The target is a bacterial ABC transporter ATPase.

Target sequence: MNIPFKQIPATAKLWIYASNRKLTGLEQDSILAKGATFVTNWTAHQQQLKAAFTILHDVFLIVAVDENYNEVSGCGIDKSIHFMQDIDREYNLNLFNRLQIELFINNELLLTNKQKLAVLLQEGTVNDQTLVFNKTVTDKDSFDKYFQKKLGQSWVYPSLKALQTN

Starting minibinder sequence: QRRRRRRRRKELAEEAERIFNRFQSSNNYEEKKKIALEIYKKFKSLEDDDNADYLDYYYYKFKEQGIDIDEILKQ

Structure prediction before any mutation:
């Protein structure tokens, strides 16, 4: 059962995948259609799941499941991973690179990594108060509140600071 | 060399995602703690710079669920 992402309840489990590049409008239309088909046919133990698929900021592919209807199970989660692998292969997006870091700089979305971010920190272009996207959220409530967080509170900051030499 | 390293990193990322999804499918807190520790040990055993960064990433993901690996390891 495919529902709009905005209608997914606060308790829903979700997964966020980031493309290594900005998707074109045509690519997004194609991926959204494939995602809608996947979610519409998505089952776990032969039971229909209640779920959503969306794309945000031209980069983030998000799957969410309302488990108040039916539980997704390990089997159901594996099917969603296979779907994402198919999208990754078709469009060459590197969707499983959890170590990619995404942030707005001057209202443009930058897709970067720890090493490049360390240079930006050294230069003062970013600091520990700079907002970065947070893909570690696991439910809709946390997503609504914390999909962006301060760099200083992010998973990368301790090792990022370790790269700063005096 | 570069293609082989990229393929290895991609395989690691996909395996990590699959293992973490096993954690997500459990609704038992004590079971979640055991799975989190298993994931941590698996990544630590692979001795790679990318593994250390993945450990940091999933450490924060476990904390989102109220699971602190450092506290479990002190047991």
């Amino acid at each position: 059962m495919n529902i709009p992402f905005k209608q997914i309840p606060a308790t829903a489990k979700l997964w966020i995948y980031a493309s290594n590049r900005k998707l074109t409008g045509l690519e997004q239309d194609s991926i959204l259609a494939k995602g809608a088909t996947f979610v519409t046919n998505w089952t776990a133990h032969q039971q229909q799941l209640k779920a959503a698929f969306t794309i945000l900021h031209d980069v983030f592919l998000i799957v969410a499941v309302d488990e108040n209807y039916n539980e997704v199970s390990g089997c159901g989660i594996d099917k969603s991973i296979h779907f994402m692998q198919d999208i990754d292969r078709e469009y060459n997006l590197n969707l499983f690179n959890r170590l990619q870091i995404e942030l707005f700089i001057n209202n443009e979305l930058l897709l970067t990594n720890k090493q490049k971010l360390a240079v930006l920190l050294q230069e003062g272009t970013v600091n520990d108060q700079t907002l970065v996207f947070n893909k570690t959220v696991t439910d809709k409530d946390s997503f609504d509140k914390y999909f962006q967080k301060k760099l200083g509170q992010s998973w990368v900051y301790p090792s990022l600071k370790a790269l700063q030499t005096n | 060399q570069r293609r082989r390293r990229r393929r290895r990193r991609k395989e690691l990322a996909e395996e990590a995602e699959r293992i973490f999804n096993r954690f997500q499918s459990s609704n038992n807190y004590e079971e979640k703690k055991k799975i989190a520790l298993e994931i941590y040990k698996k990544f630590k055993s692979l001795e790679d710079d990318d593994n250390a960064d993945y450990l940091d990433y999933y450490y924060y993901k476990f904390k989102e669920q109220g699971i602190d690996i450092d506290e479990i390891l002190k047991q």

All structures and effects described here are computed predictions, and none has been confirmed by experiment.

Q: In the binder's third helix, Tyr54 rests against the target's Leu99. What does Y54D do?

A: It gives a poorer predicted binder, so the starting design remains the baseline. Asp54 hardly reaches Leu99. A short, charged side chain is probably a weak substitute for an aromatic ring beside this hydrophobic loop residue.

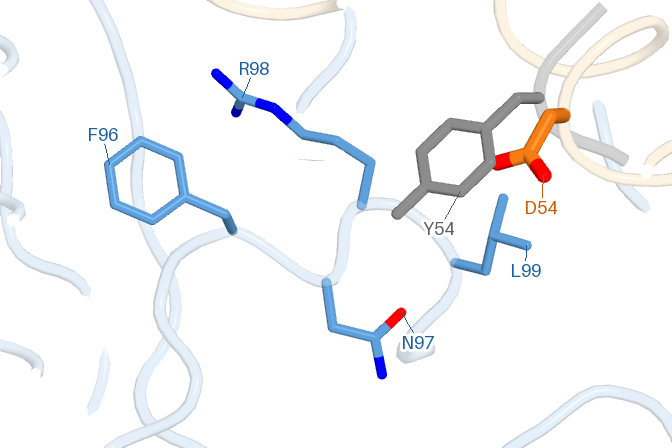
Y54D near target Phe96, Arg98 and Leu99, with the old side chain in gray, the new one in orange and target residues in blue. Throughout, dashed lines are the polar contacts of just the one model drawn; the description keeps to bonds found in a majority of the models.

Q: Binder Arg18, in the first helix, forms a salt bridge with target Asp78 and touches Ile81. Binder Glu64, in the third, only grazes target Asn134, Thr136 and Val137. How does R18Q/E64Y fare?

A: The predicted loss is large. Gln18 keeps Ile81 but loses the salt bridge, while Tyr64 hydrogen-bonds to target Asn134 and meets Thr136, Val137, Ser142 and Tyr146. Added contacts evidently need not help, though neither substitution can be blamed individually.

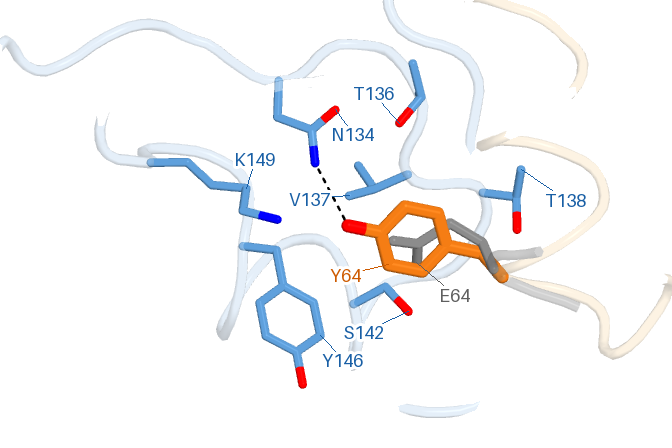
E64Y with target Asn134, Thr136, Val137, Ser142 and Tyr146.

Q: Binder Tyr57 lies against target Arg98, Thr136 and Trp155 and hydrogen-bonds to the Lys135 backbone. What follows from Y57R?

A: The variant is a far poorer predicted binder and cannot be placed reliably on the target. The ring probably anchors the third helix, and arginine would also bring a positive charge close to target Arg98.

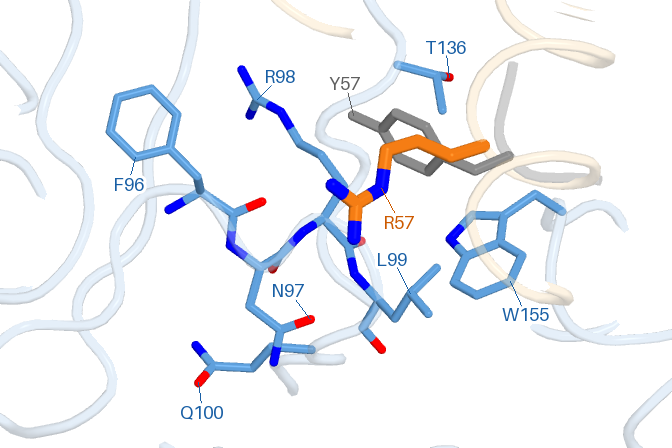
Y57R laid onto the earlier design's pose, with target Arg98, Leu99, Thr136 and Trp155.

Q: Binder Glu17 hydrogen-bonds to target Tyr17, touches Phe96 and pairs with Arg98, while binder Arg18 pairs with target Asp78. What happens with E17W/R18S?

A: This is a better predicted binder, and it becomes the baseline. Trp17 lies against target Tyr17, Phe96 and Arg98, while Ser18 makes little contact. Elsewhere, binder Gln24 and Asp56 gain hydrogen bonds to the target's Thr136 backbone and Ser159, respectively. A broad ring against aromatic neighbors plausibly outweighs the lost salt bridges, but the paired substitutions leave the credit uncertain.

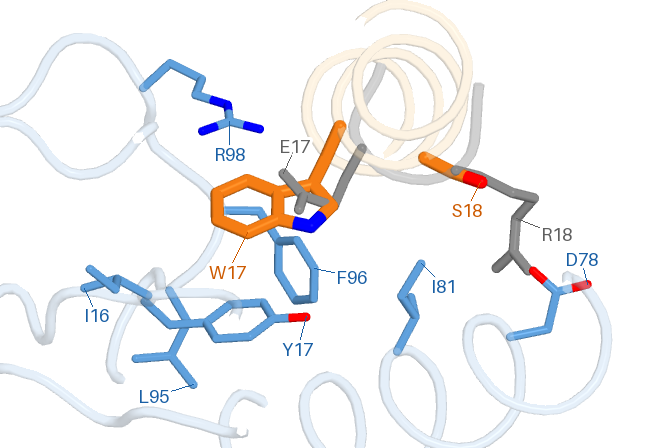
E17W/R18S with target Tyr17, Asp78, Ile81, Phe96 and Arg98.

Q: Binder Lys10 forms a salt bridge with target Asp88. Binder Asp53 forms one with target Lys114 and also touches Leu99. What is the effect of K10A/D53T?

A: A large predicted loss results. The binder adopts a different pose, with Ala10 making no consistent contact and Thr53 meeting target Asn2, Leu32 and Ala36. One or both salt bridges may help hold the original placement.

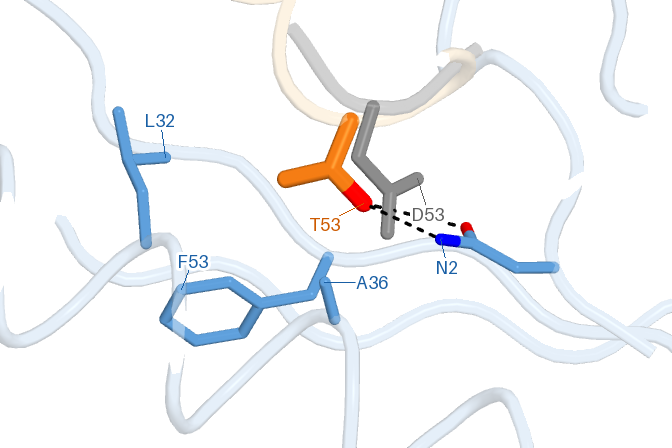
D53T with target Asn2, Leu32 and Ala36, the old binder laid onto the new pose.

Q: In the baseline, binder Phe20 touches target Thr136, and binder Glu64 pairs with target Lys149. How does F20M/E64D compare?

A: It is a much poorer predicted binder. Neither new residue keeps a dependable target contact, and binder Gln24 and Lys61 lose their hydrogen bonds to Thr136. Aspartate may be too short to reach Lys149, and methionine may fit less well than a rigid ring, but this trial cannot separate the two.

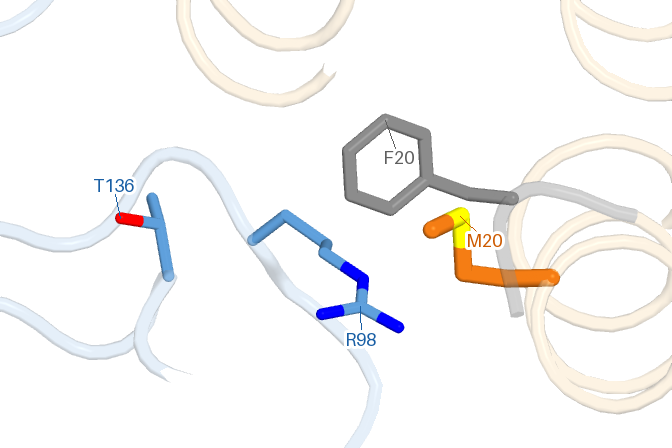
F20M with target Arg98 and Thr136.

Q: Binder Glu14 hydrogen-bonds to target Gln85 and touches Phe96, but sits near the like-charged Asp88. Binder Trp17 contacts target Tyr17, Phe96 and Arg98. What does E14I/W17F do?

A: Predicted binding is about the same, and the baseline stays. Ile14 rests against Gln85 and Phe96, while Phe17 keeps the tryptophan's partners and adds target Ile81. A smaller aromatic ring seems acceptable here, although the two effects could be cancelling.

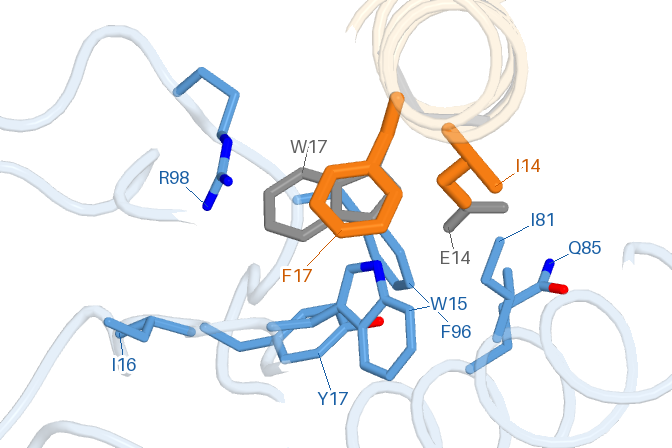
E14I/W17F with target Tyr17, Ile81, Gln85, Phe96 and Arg98.

Q: Binder Trp17 covers target Tyr17, Phe96 and Arg98, while binder Asn21 only brushes target Trp15, Ile77, Ile81 and Arg98. What comes of W17D/N21W?

A: The pair brings a predicted loss. The pose shifts, and Asp17 hydrogen-bonds to target Tyr17 and pairs with Arg98, much as the original glutamate did. Trp21 meets target Trp15, Trp42, Ile77 and Ser80 and also hydrogen-bonds to Tyr17. Losing the ring at 17, adding bulk at 21, or both may be responsible.

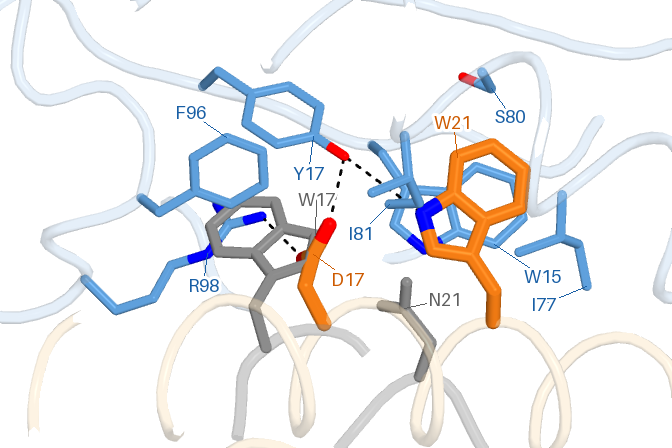
W17D/N21W with target Trp15, Tyr17, Ile77, Ser80, Phe96 and Arg98.

Q: Binder Glu14 contacts target Gln85 and Phe96, and binder Tyr57 now sits against target Arg98, Leu99 and Trp155. How does E14S/Y57M turn out?

A: The predicted loss is severe, and no trustworthy pose emerges. The resemblance to Y57R suggests that position 57 needs its ring, though Ser14 may contribute.

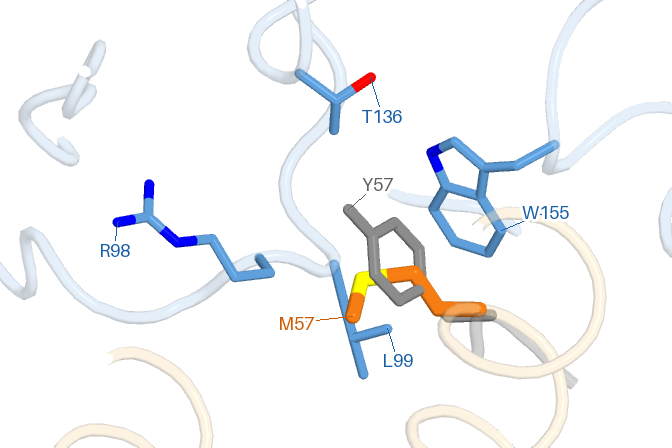
Y57M with target Arg98, Leu99, Thr136 and Trp155.

Q: Binder Gln24 hydrogen-bonds to the target's Thr136 backbone and touches Thr138, while binder Glu14 contacts target Gln85 and Phe96. What does E14S/Q24Y give?

A: It gives a far poorer predicted binder. Ser14 retains the Gln85 hydrogen bond and the Phe96 contact. Tyr24 lies against target Lys13, Trp15 and Thr138 but gives up the backbone hydrogen bond, which may account for part of the loss.

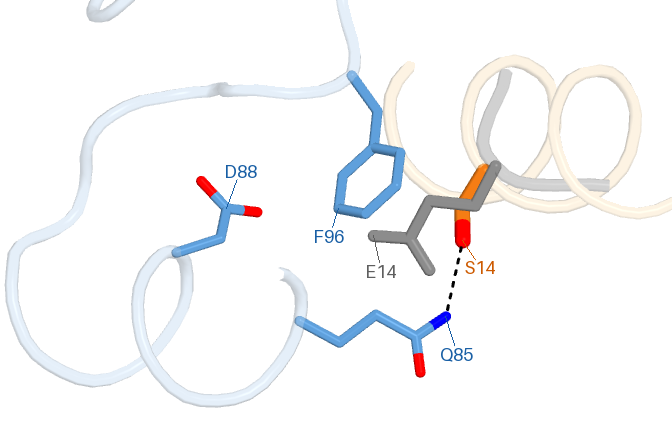
E14S with target Gln85, Asp88 and Phe96.

Q: What if Q24Y is made alone, replacing the binder glutamine that contacts target Thr136 and Thr138?

A: This is also a predicted loss, though a smaller one. Tyr24 touches Thr138 without bonding to the Thr136 backbone, and binder Asp56 loses its bond to target Ser159. Glutamine's amide probably suits this loop better than a bulky ring. The comparison implies that Ser14 added a cost in the previous trial, although its contacts do not show why.

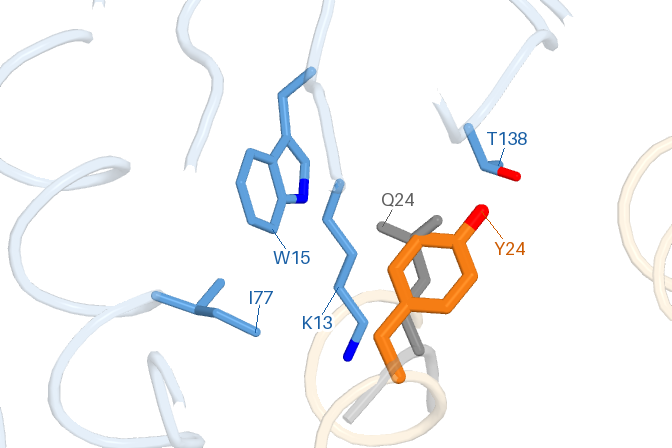
Q24Y with target Lys13, Trp15, Ile77 and Thr138, the old binder laid onto the new pose.

Q: Binder Ala13 just grazes target Phe96, and its neighbor Glu14 touches Phe96 and hydrogen-bonds to target Gln85. What is the result of A13P/E14M?

A: The design is a much poorer predicted binder. Pro13 still only grazes Phe96, Met14 rests against Gln85 and Phe96, and binder Lys10 loses its salt bridge with target Asp88. Proline lacks the backbone hydrogen that a helix uses for bonding, so distortion of the first helix is a likely cause, though it is not tested alone.

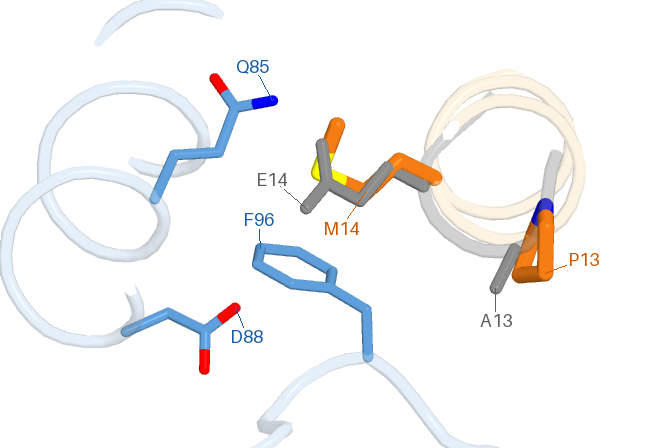
A13P/E14M with target Gln85, Asp88 and Phe96.

Q: Binder Trp17 lies against target Tyr17, Phe96 and Arg98, while binder Tyr58 scarcely reaches that arginine. How does W17K/Y58E fare?

A: A predicted loss follows. Glu58 gains a salt bridge with Arg98, but the pose shifts, Lys17 only skims target Ile81 and Gln85, and the Lys10 salt bridge to target Asp88 disappears. Lysine probably cannot replace a flat ring here, especially beside the positive Arg98.

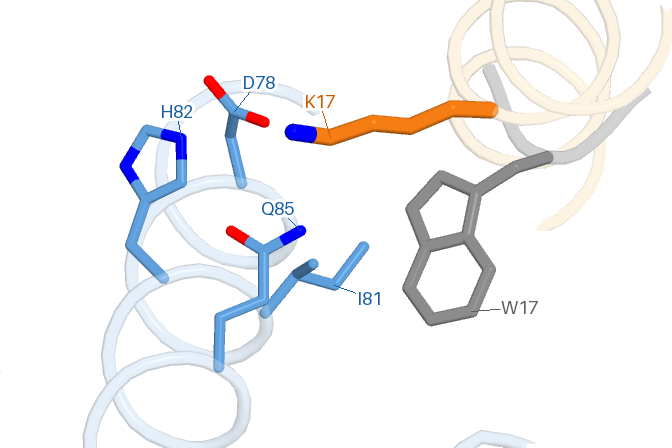
W17K with target Asp78, Ile81, His82 and Gln85, the old binder laid onto the new pose.

Q: Binder Phe20 touches target Thr136. What does F20Y, which adds a hydroxyl group, do?

A: The predicted loss is large. The pose shifts, and Tyr20 has no lasting contact with the target. So modest an original contact hardly explains the result; the hydroxyl may be hard to accommodate at the interface or within the binder itself.

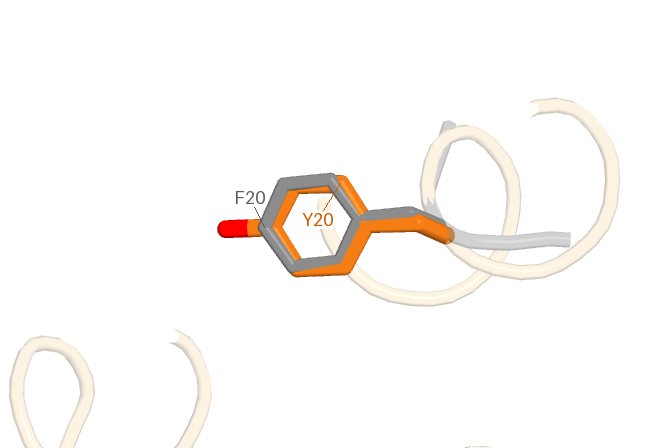
F20Y with the old binder laid onto the new pose and no target residue close enough to draw.

Q: Binder Asn21 sits loosely beside target Trp15, Ile77, Ile81 and Arg98. What happens with N21I?

A: The variant is a better predicted binder and becomes the new baseline. Ile21 nestles against Trp15, Ile77 and Ile81. Binder Trp17 gains a hydrogen bond to target Tyr17, and binder Tyr54 gains one to the target's Phe96 backbone, although Phe20 loses its Thr136 contact. This single substitution earns the credit, probably because a compact nonpolar side chain suits the hydrophobic patch better than an amide does.

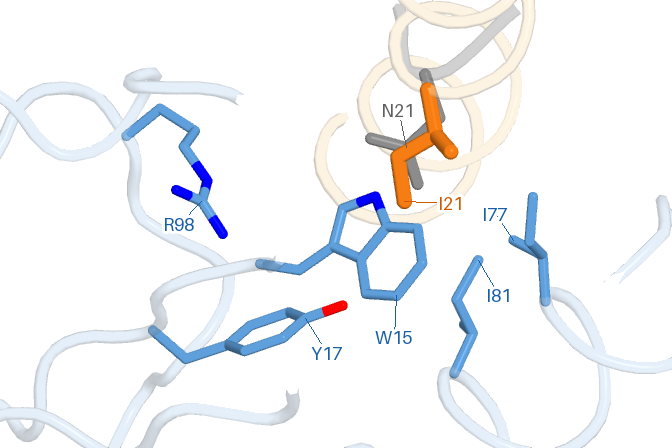
N21I with target Trp15, Tyr17, Ile77, Ile81 and Arg98.

Q: In the first helix, binder Arg22 makes no regular target contact, and binder Ser25 lightly touches target Lys13 and Ile77. What is the effect of R22Y/S25N?

A: Predicted binding is essentially unchanged, so the substitutions are not kept. Tyr22 hydrogen-bonds to target Asp78 and the Gly74 backbone and touches Ile77, while Asn25 meets Lys13. These contacts may be too peripheral to add much.

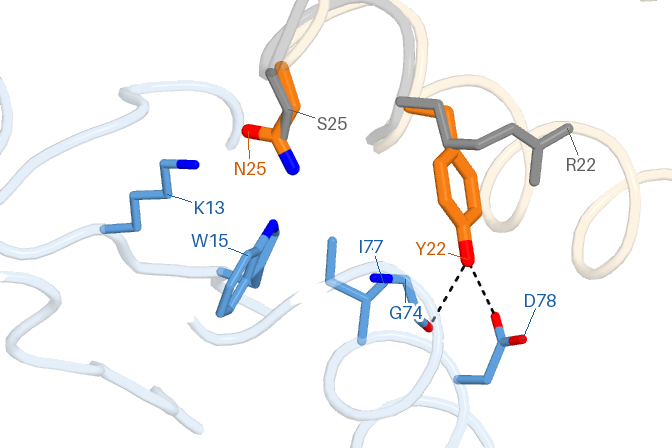
R22Y/S25N with target Lys13, Gly74, Ile77 and Asp78.

Q: Binder Glu14 hydrogen-bonds to target Gln85, touches Phe96 and remains close to the negative Asp88. What does E14V do?

A: There is no clear predicted gain or loss, and the baseline stands. Val14 still rests against Gln85 and Phe96. Losing the hydrogen bond may be offset by relief of the repulsion from Asp88.

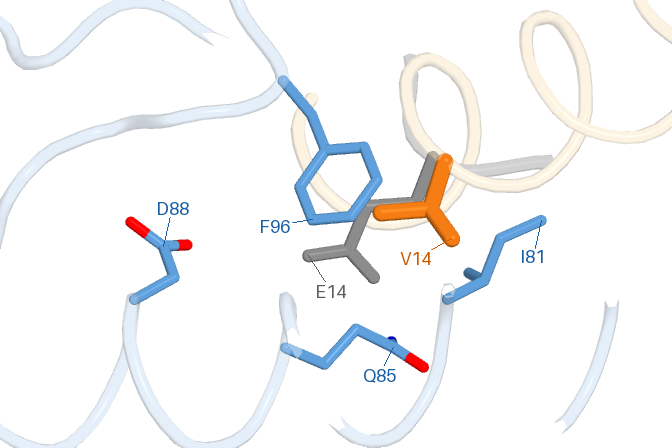
E14V with target Ile81, Gln85, Asp88 and Phe96.

The best design overall carries E17W/R18S/N21I. It is a far better predicted binder than the starting design, with a confidently modelled interface.

Final sequence: QRRRRRRRRKELAEEAWSIFIRFQSSNNYEEKKKIALEIYKKFKSLEDDDNADYLDYYYYKFKEQGIDIDEILKQ

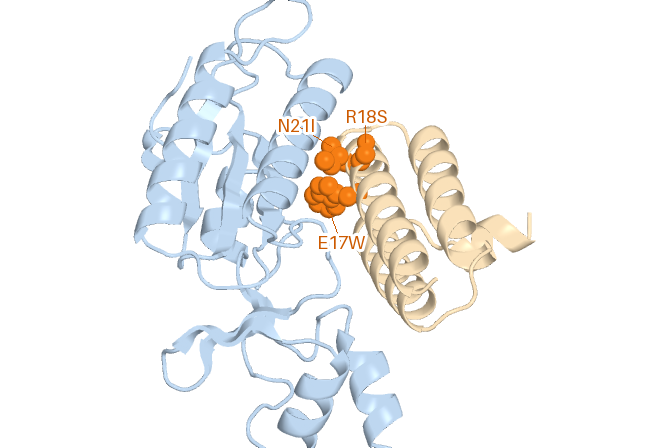
The final complex, with the target in pale blue, the binder in pale orange and side chains that differ from the start as orange spheres.

On the binder's first helix, the predictions favor an aromatic residue at 17, against target Tyr17, Phe96 and Arg98, and isoleucine at 21, against target Trp15, Ile77 and Ile81. They also favor keeping Phe20, for reasons the contacts leave unclear, and Gln24, which bonds to the target's Thr136 backbone. Position 14 accepts glutamate or valine, and probably isoleucine.

On the third helix, they favor Tyr54 and Tyr57 against target Arg98 and Leu99, with Tyr57 also reaching Trp155. Binder Tyr60 adds contact with Trp155, and Asp56 and Lys61 hydrogen-bond to target Ser159 and Thr136, respectively, though these three are never substituted. The salt bridges from binder Lys10, Asp53 and Glu64 to target Asp88, Lys114 and Lys149 appear worth preserving, but that evidence comes only from paired substitutions.

The predictions disfavor aspartate at binder position 54, arginine at 57, and tyrosine at 20 or 24. With less certainty, they also argue against charged residues at 17, serine at 14 and proline within the first helix.